The target is elongation factor Tu from Corallococcus, possibly a single domain of it.

Target sequence: MRERLLIRAVVRLLTPEEGGSHGPMGKEFRPNWNIGSRADDGQMALDGGFVTLDDAGPLVPGQEKEAVIEPLLSEPWLHVAQGMEIPMHAGARVIGSARVLEIVWD

Starting nanobody, numbered sequentially along the chain: QGQLVESGGGLVQPGGSLRLSCADAGDTFSPSVTAWYRQAPGKERELVARIALNGDIDYADFVKGRFTISRDNAKSTLYLQMNSLKPEDTAMYYCARRVLRRLSKKYWGQGTRVTVSA

Predicted complex (target, then binder):
């Protein structure tokens, strides 16, 4: 049985004016995150992390909501700590960010 | 937020089955991490099965396909179907829950006793 990492955070979507290209998100979604991971060739790699909003949603462009991020794989995230800002991606595009509030191992 | 209440424990012969239930009177389980734990006499409490926020299910290695965790969000009820029970499954079984808004806090039920013996 492996422990699961849970990250409480404030998640925000970019506005179109900020260069965002993603519409509203539902209560649950699966973006990718730039936490500093690198592929074998040294290029930026992204890590999946499931998001559940504190409320029914949606999360709309420019809005912030509290949420929990559930990393798909916990090991890449071991350096992530309270106060960090991490970019949220759809593919290669930055669509938002999260500010980490709390780290919980379950 | 109400109290978690387990039921369905009892005395059963090896190879038998039991279905445990856990209800949160006056509340729902969504969104939450929900789990069953057990504690045998003289042993540490250990995770049996967990349903994560994303719906993924984790089972302890000792389960080996014998137990099935499920939940009915409409009834605010978590279940553990226990088949092919063995004497080493004898323990107090506890329901546990983490709610999204108070993520650092784990809530526990009072436990229900399972005894597997001839």
């Amino acid at each position: 049985m492996r422990e699961r990492l849970l990250i409480r955070a404030v998640v925000r979507l970019l506005t179109p004016e900020e260069g965002g290209s993603h519409g509203p998100m539902g209560k649950e979604f699966r973006p990718n995150w730039n936490i500093g991971s690198r592929a074998d060739d040294g290029q930026m790699a992204l890590d999946g992390g499931f998001v559940t909003l504190d409320d029914a949603g949606p999360l709309v462009p420019g809005q912030e909501k509290e949420a929990v991020i559930e990393p798909l794989l916990s090991e890449p995230w071991l350096h992530v700590a309270q106060g960090m800002e991490i970019p949220m991606h759809a593919g290669a595009r930055v669509i938002g960010s999260a500010r980490v509030l709390e780290i919980v191992w379950d | 937020q109400g109290q978690l209440v387990e039921s369905g424990g009892g005395l059963v012969q090896p190879g038998g089955s039991l279905r445990l239930s856990c209800a949160d009177a006056g509340d729902t389980f969504s969104p939450s991490v929900t789990a069953w734990y057990r504690q045998a006499p003289g042993k540490e409490r250990e995770l049996v099965a967990r349903i994560a926020l994303n719906g993924d299910i984790d089972y302890a290695d000792f389960v080996k396909g014998r137990f099935t965790i499920s939940r009915d969000n409409a009834k605010s009820t978590l279940y553990l179907q226990m088949n092919s029970l063995k004497p080493e499954d004898t323990a107090m079984y506890y329901c546990a829950r983490r709610v999204l808004r108070r993520l650092s806090k784990k809530y526990w039920g009072q436990g229900t006793r399972v005894t597997v013996s001839a």

All structures and binding effects here are computed, so they are plausible estimates rather than measurements.

Round 1 swaps V to Q at position 33 in the binder's CDR1, where valine grazes target L6 and D106. In our computational screen, the swap is predicted to weaken binding greatly relative to the start. Q33 gains a hydrogen bond to target D106, which perhaps cannot repay fitting a longer polar group beside target L6.

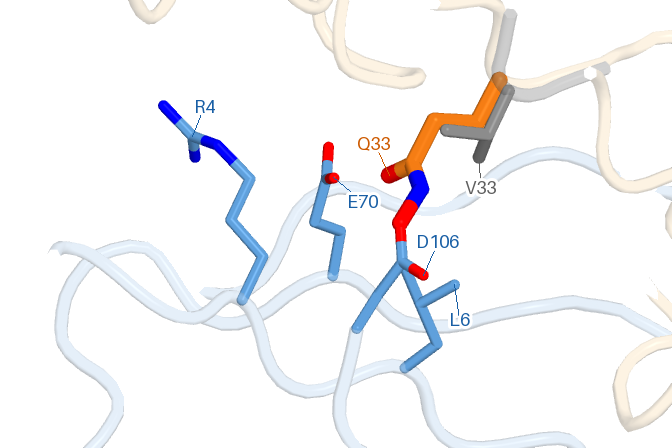
V to Q at position 33, with the old side chain gray, the new one orange, and target R4, L6, E70 and D106 blue. Here and below, any dashes link polar atoms that lie close in one sampled model; the text follows the consensus of the predictions, so the two can differ.

Round 2 swaps R to K at position 101 in CDR3, where arginine brushes target D54 and D55. The variant is expected to surpass the start in binding and becomes the current lead. K101 rests against target D54, though binder S104 loses its hydrogen bond to target E102. The smaller cation may fit this acidic patch better.

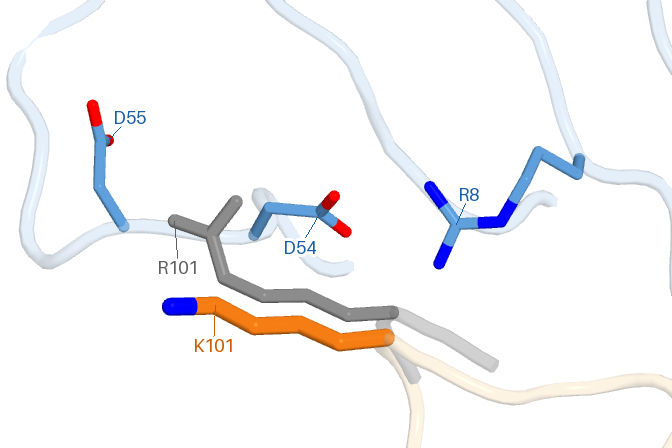
R to K at position 101, near target R8, D54 and D55.

Round 3 swaps A to M at position 52 in CDR2, where alanine contacts target R4. Compared with the current lead, this is predicted to enhance affinity, and it carries forward. M52 reaches both target R4 and L6, suggesting that a long, flexible nonpolar chain fills space alanine leaves empty.

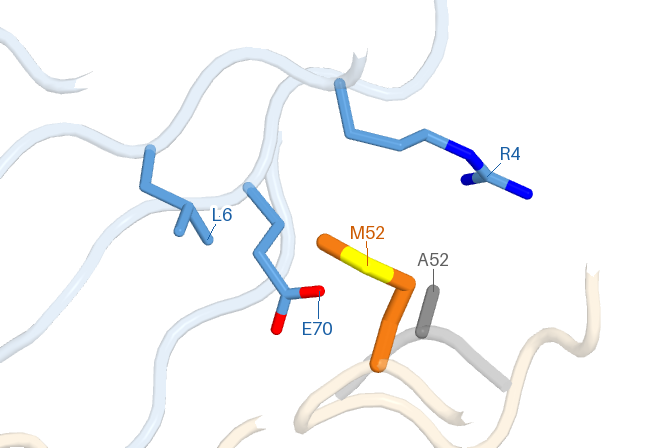
A to M at position 52, near target R4, L6 and E70.

Round 4 combines R to K at position 50 with L to Y at position 100. Binder R50 hydrogen-bonds to the backbone of target R2 and D106, lies against R4 and forms a salt bridge with D106; binder L100 touches target T52, D54 and V68. The screen predicts much weaker binding. K50 holds only target D106, while Y100 loses target T52 and bonds to the D54 backbone. Either swap could be responsible.

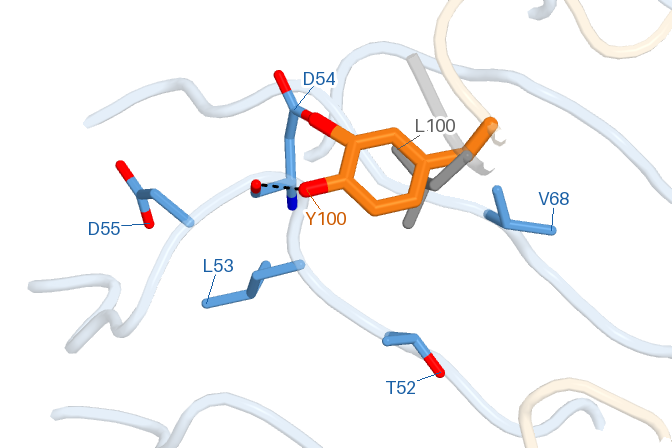
L to Y at position 100, near target T52, D54 and V68.

Round 5 swaps L to S at position 100, replacing the leucine that covers target T52, D54 and V68. The variant is expected to fall far short of the current lead in binding. No reliable bound arrangement emerges, so lost nonpolar contact is only a possible cause.

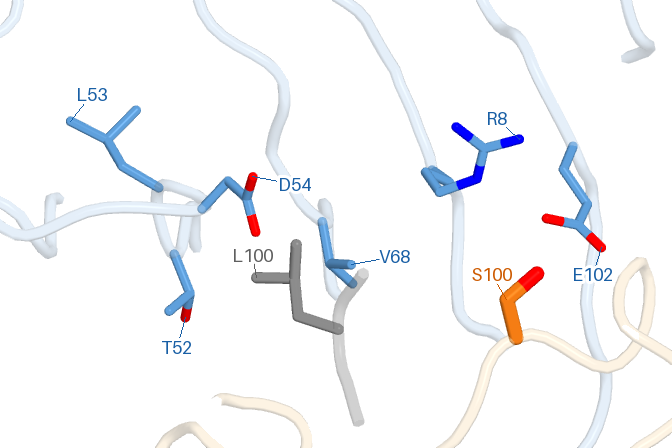
L to S at position 100, overlaid on the earlier design's pose, near target T52, D54 and V68.

Round 6 pairs V to N at position 33 with N to Y at position 54. Binder V33 now touches target L6, and binder N54 meets target F50 and E70. The pair is predicted to reduce affinity sharply. Y54 adds a hydrogen bond to target R4, but binder N33 and M52 both lack close contact with target L6. That loss may matter, though neither swap is isolated.

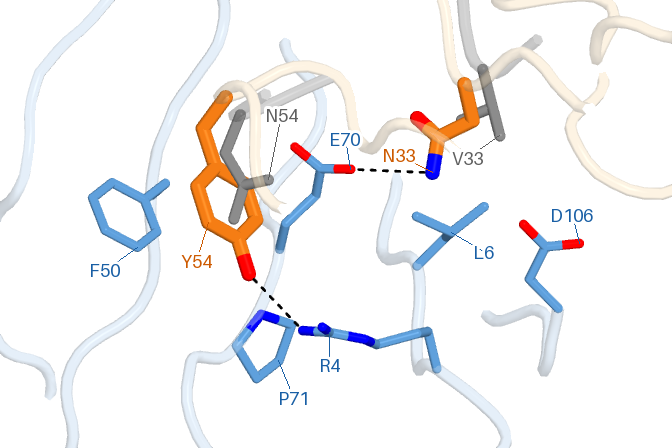
V to N at position 33 and N to Y at position 54, near target R4, L6, F50 and E70.

Round 7 swaps M to S at position 52, where methionine lies against target R4 and L6. In the screen, binding is predicted to weaken. S52 hydrogen-bonds to target E70 instead, apparently a poor trade for methionine's packing.

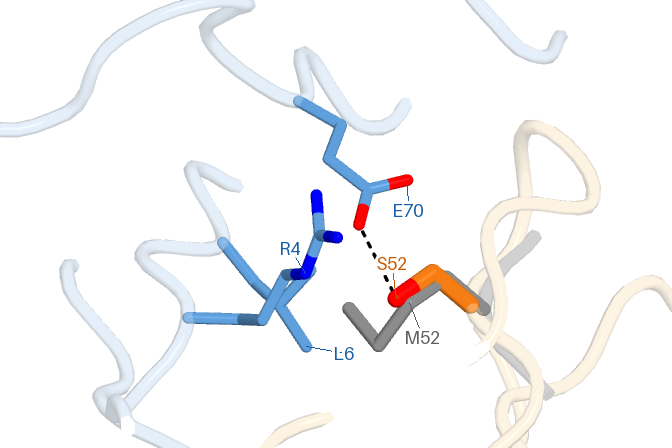
M to S at position 52, near target R4, L6 and E70.

Round 8 combines R to Q at position 50 with Y to I at position 59. Binder R50 spans target R2, R4 and D106, while binder Y59 skims target M1. The variant is expected to bind less well than the current lead. I59 stays marginal, and Q50 loses the salt bridge and backbone bonds, making it the likelier cause.

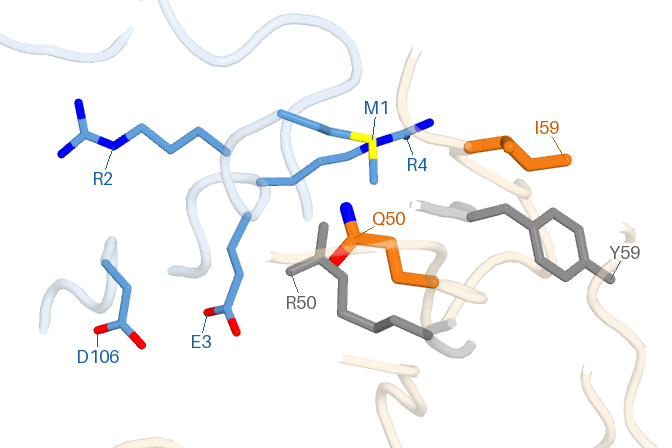
R to Q at position 50 and Y to I at position 59, near target M1, R2, R4 and D106.

Round 9 swaps K to W at position 101, where lysine rests on target D54. Relative to the current lead, predicted affinity drops. W101 only grazes target R8 and D54; a bulky neutral ring probably suits this spot less than a slender cation.

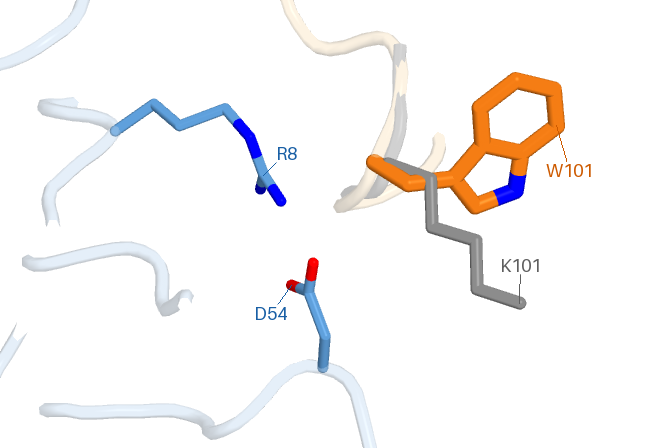
K to W at position 101, near target R8 and D54.

Round 10 pairs N to S at position 54 with L to I at position 100. Binder N54 contacts target F50 and E70, and binder L100 contacts target T52, D54 and V68. The screen predicts stronger binding, and both swaps join the current lead. S54 adds a hydrogen bond to target E70 and a backbone bond with target R30. I100 keeps target V68 and gains a backbone bond with target R8. These bonds may seat both loops better, but the credit cannot be divided.

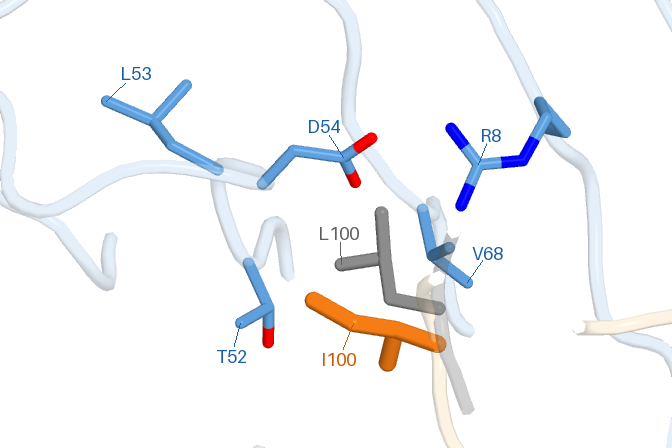
L to I at position 100, near target R8, T52, D54 and V68.

Round 11 combines R to Y at position 50 with R to K at position 98. Both arginines form salt bridges with target D106, and binder R98 also touches target V104. The variant is expected to trail the current lead in binding by a wide margin. Its placement is too uncertain to read contacts, though disturbing both partners of target D106 is a plausible cause.

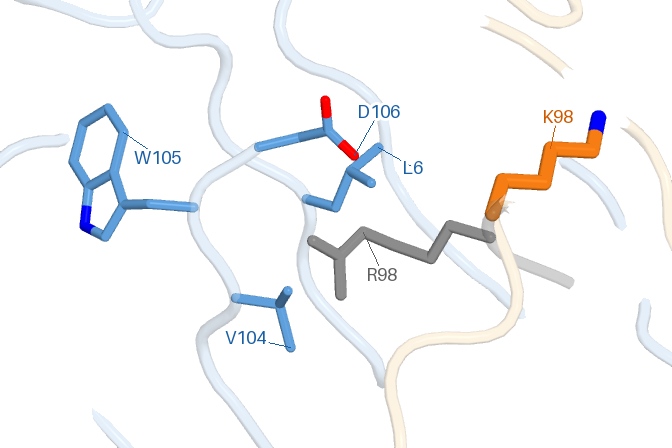
R to K at position 98, overlaid on the earlier design's pose, near target V104 and D106.

Round 12 pairs R to N at position 50 with M to Q at position 52. Binder R50 holds target R2, R4 and D106, and binder M52 touches target R4, L6 and E70. Together the swaps are predicted to reduce affinity greatly. N50 finds no stable partner and Q52 loses target L6; both losses may contribute.

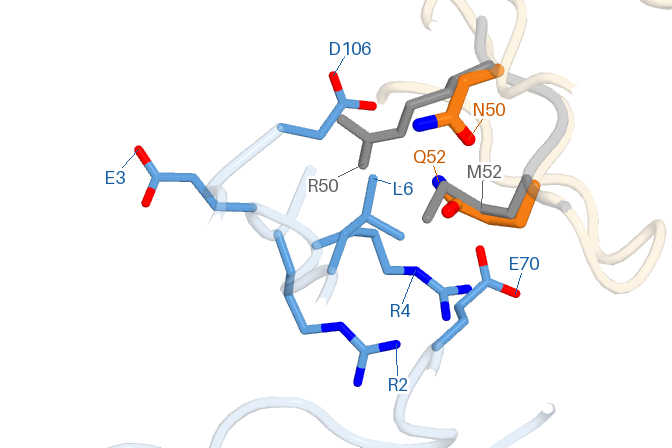
R to N at position 50 and M to Q at position 52, near target R4, L6, E70 and D106.

Round 13 combines V to H at position 33 with K to R at position 106. Both old residues skim target D106, and the valine also brushes target L6. In the screen, the pair is predicted to weaken binding. H33 hydrogen-bonds to target D106 and binder R106 forms a salt bridge with it, while binder R50 loses its packing there. The newcomers may crowd an already well-served residue.

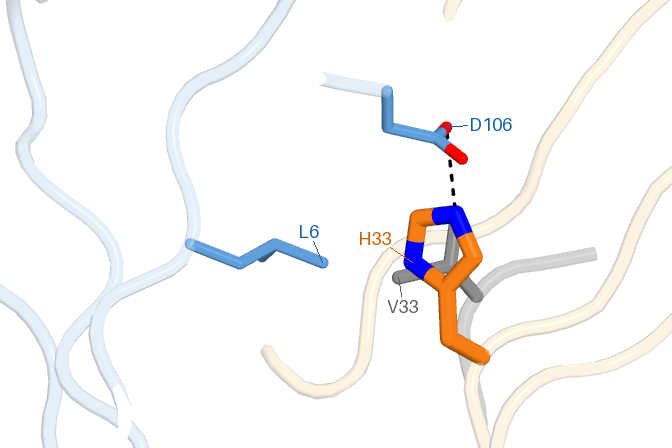
V to H at position 33, near target L6 and D106.

Round 14 pairs L to H at position 53 with S to K at position 54. Binder L53 lies against target F50 and V68, and binder S54 bonds with target R30 and E70. Binding is expected to fall well below that of the current lead. K54 forms a salt bridge with target E70, but H53 makes only faint contact and both positions lose their backbone bonds, suggesting that CDR2 is unseated.

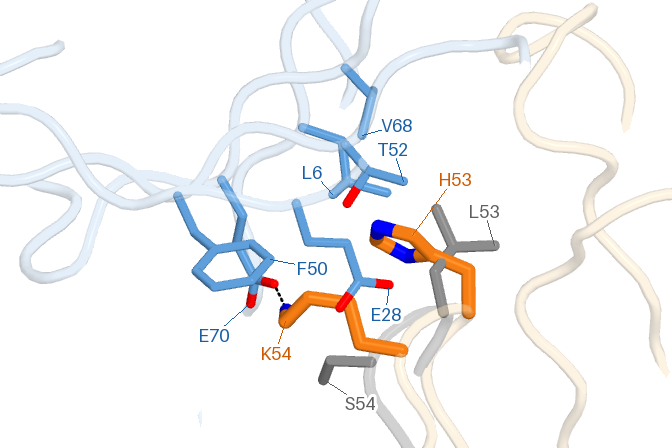
L to H at position 53 and S to K at position 54, with the old binder overlaid on the new pose, near target F50, V68 and E70.

Round 15 swaps R to Y at position 98, where arginine touches target V104 and pairs with target D106. This is predicted to cut affinity steeply. Y98 contacts both residues but cannot form the salt bridge, so the charge probably matters.

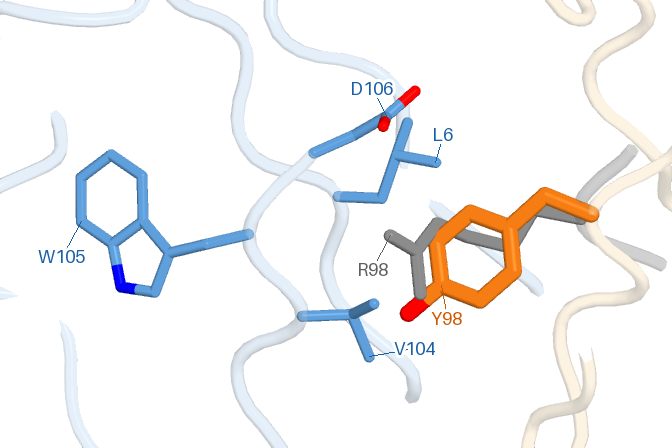
R to Y at position 98, near target V104 and D106.

Round 16 swaps S to W at position 54, where serine meets target R30, F50 and E70. The screen predicts weaker binding. W54 reaches target E28, F29 and T52 but gives up the bond with target R30 and one with E70. Serine's compact hydrogen bonding seems worth more than added surface.

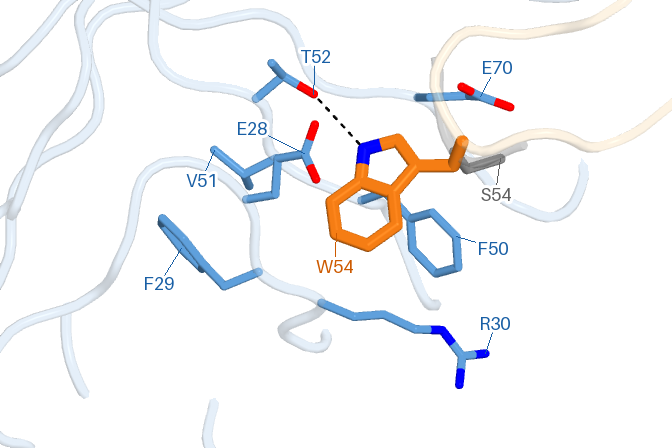
S to W at position 54, near target E28, F29, R30, F50 and E70.

Round 17 swaps R to D at position 50, where arginine links target R2, R4 and D106. The variant is expected to bind far less well than the current lead. D50 forms a salt bridge with target R4 but sits close to acidic target D106. Repulsion and lost backbone bonds likely outweigh the gain.

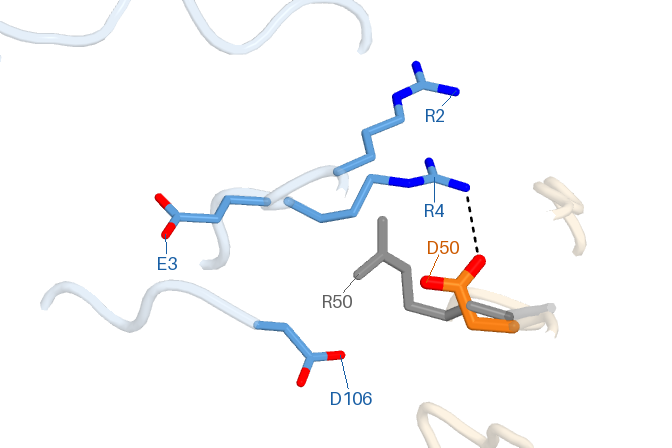
R to D at position 50, near target R2, R4 and D106.

Round 18 swaps S to T at position 104, where serine lightly contacts target E102 and V104. This is predicted to roughly preserve affinity, and the current lead stays. T104 settles against target E102, a contact that seems to add little.

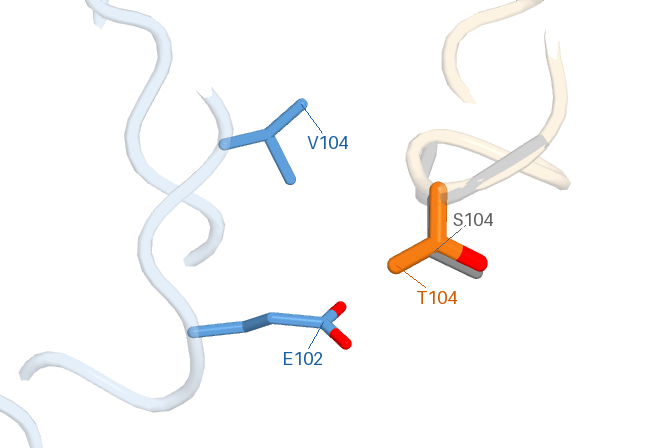
S to T at position 104, near target E102 and V104.

Round 19 swaps I to T at position 100, where isoleucine touches target V68 and has a backbone bond with target R8. The screen predicts essentially unchanged binding, and I100 stays. T100 keeps both contacts, perhaps because it shares isoleucine's branched shape.

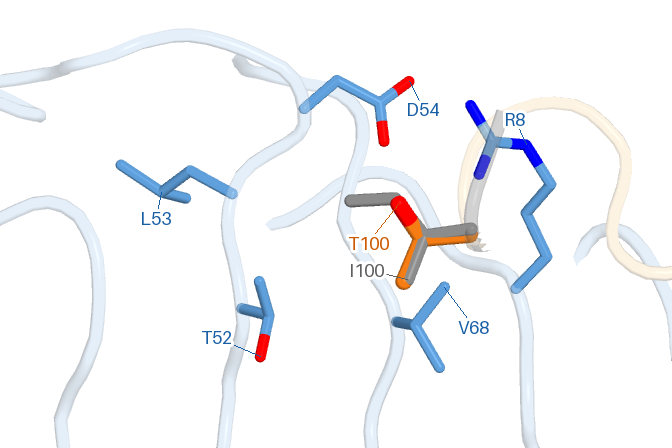
I to T at position 100, near target R8 and V68.

The best design comes from round 10 and is predicted to bind far better than the start. It carries A to M at position 52, N to S at position 54, L to I at position 100 and R to K at position 101.

Final sequence: QGQLVESGGGLVQPGGSLRLSCADAGDTFSPSVTAWYRQAPGKERELVARIMLSGDIDYADFVKGRFTISRDNAKSTLYLQMNSLKPEDTAMYYCARRVIKRLSKKYWGQGTRVTVSA

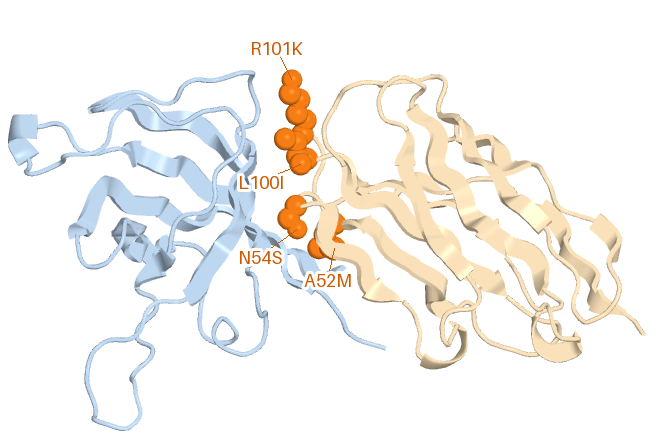
The whole final complex, with the target pale blue, the binder pale orange and the side chains that differ from the start as orange spheres.

Against this target, the predictions favor arginines at binder positions 50 and 98, both paired with target D106. In CDR2 they favor a long nonpolar M52 over target R4 and L6, nonpolar L53 against target F50 and V68, and small, hydrogen-bonding S54 beside target E70, although position 53 is varied only in a pair. In CDR3 they favor branched I or T at position 100 and lysine at 101, while 104 accepts S or T. Binder D56 and D58 pair with target R4, and binder L103 covers target L6, R8, V68 and V104, but none of these three is varied.

The predictions argue against replacing either anchoring arginine, placing larger polar residues at binder position 33, using serine at 52 or 100, or putting tryptophan at 54 or 101. They generally disfavor a new hydrogen bond or salt bridge that costs existing packing or backbone bonds.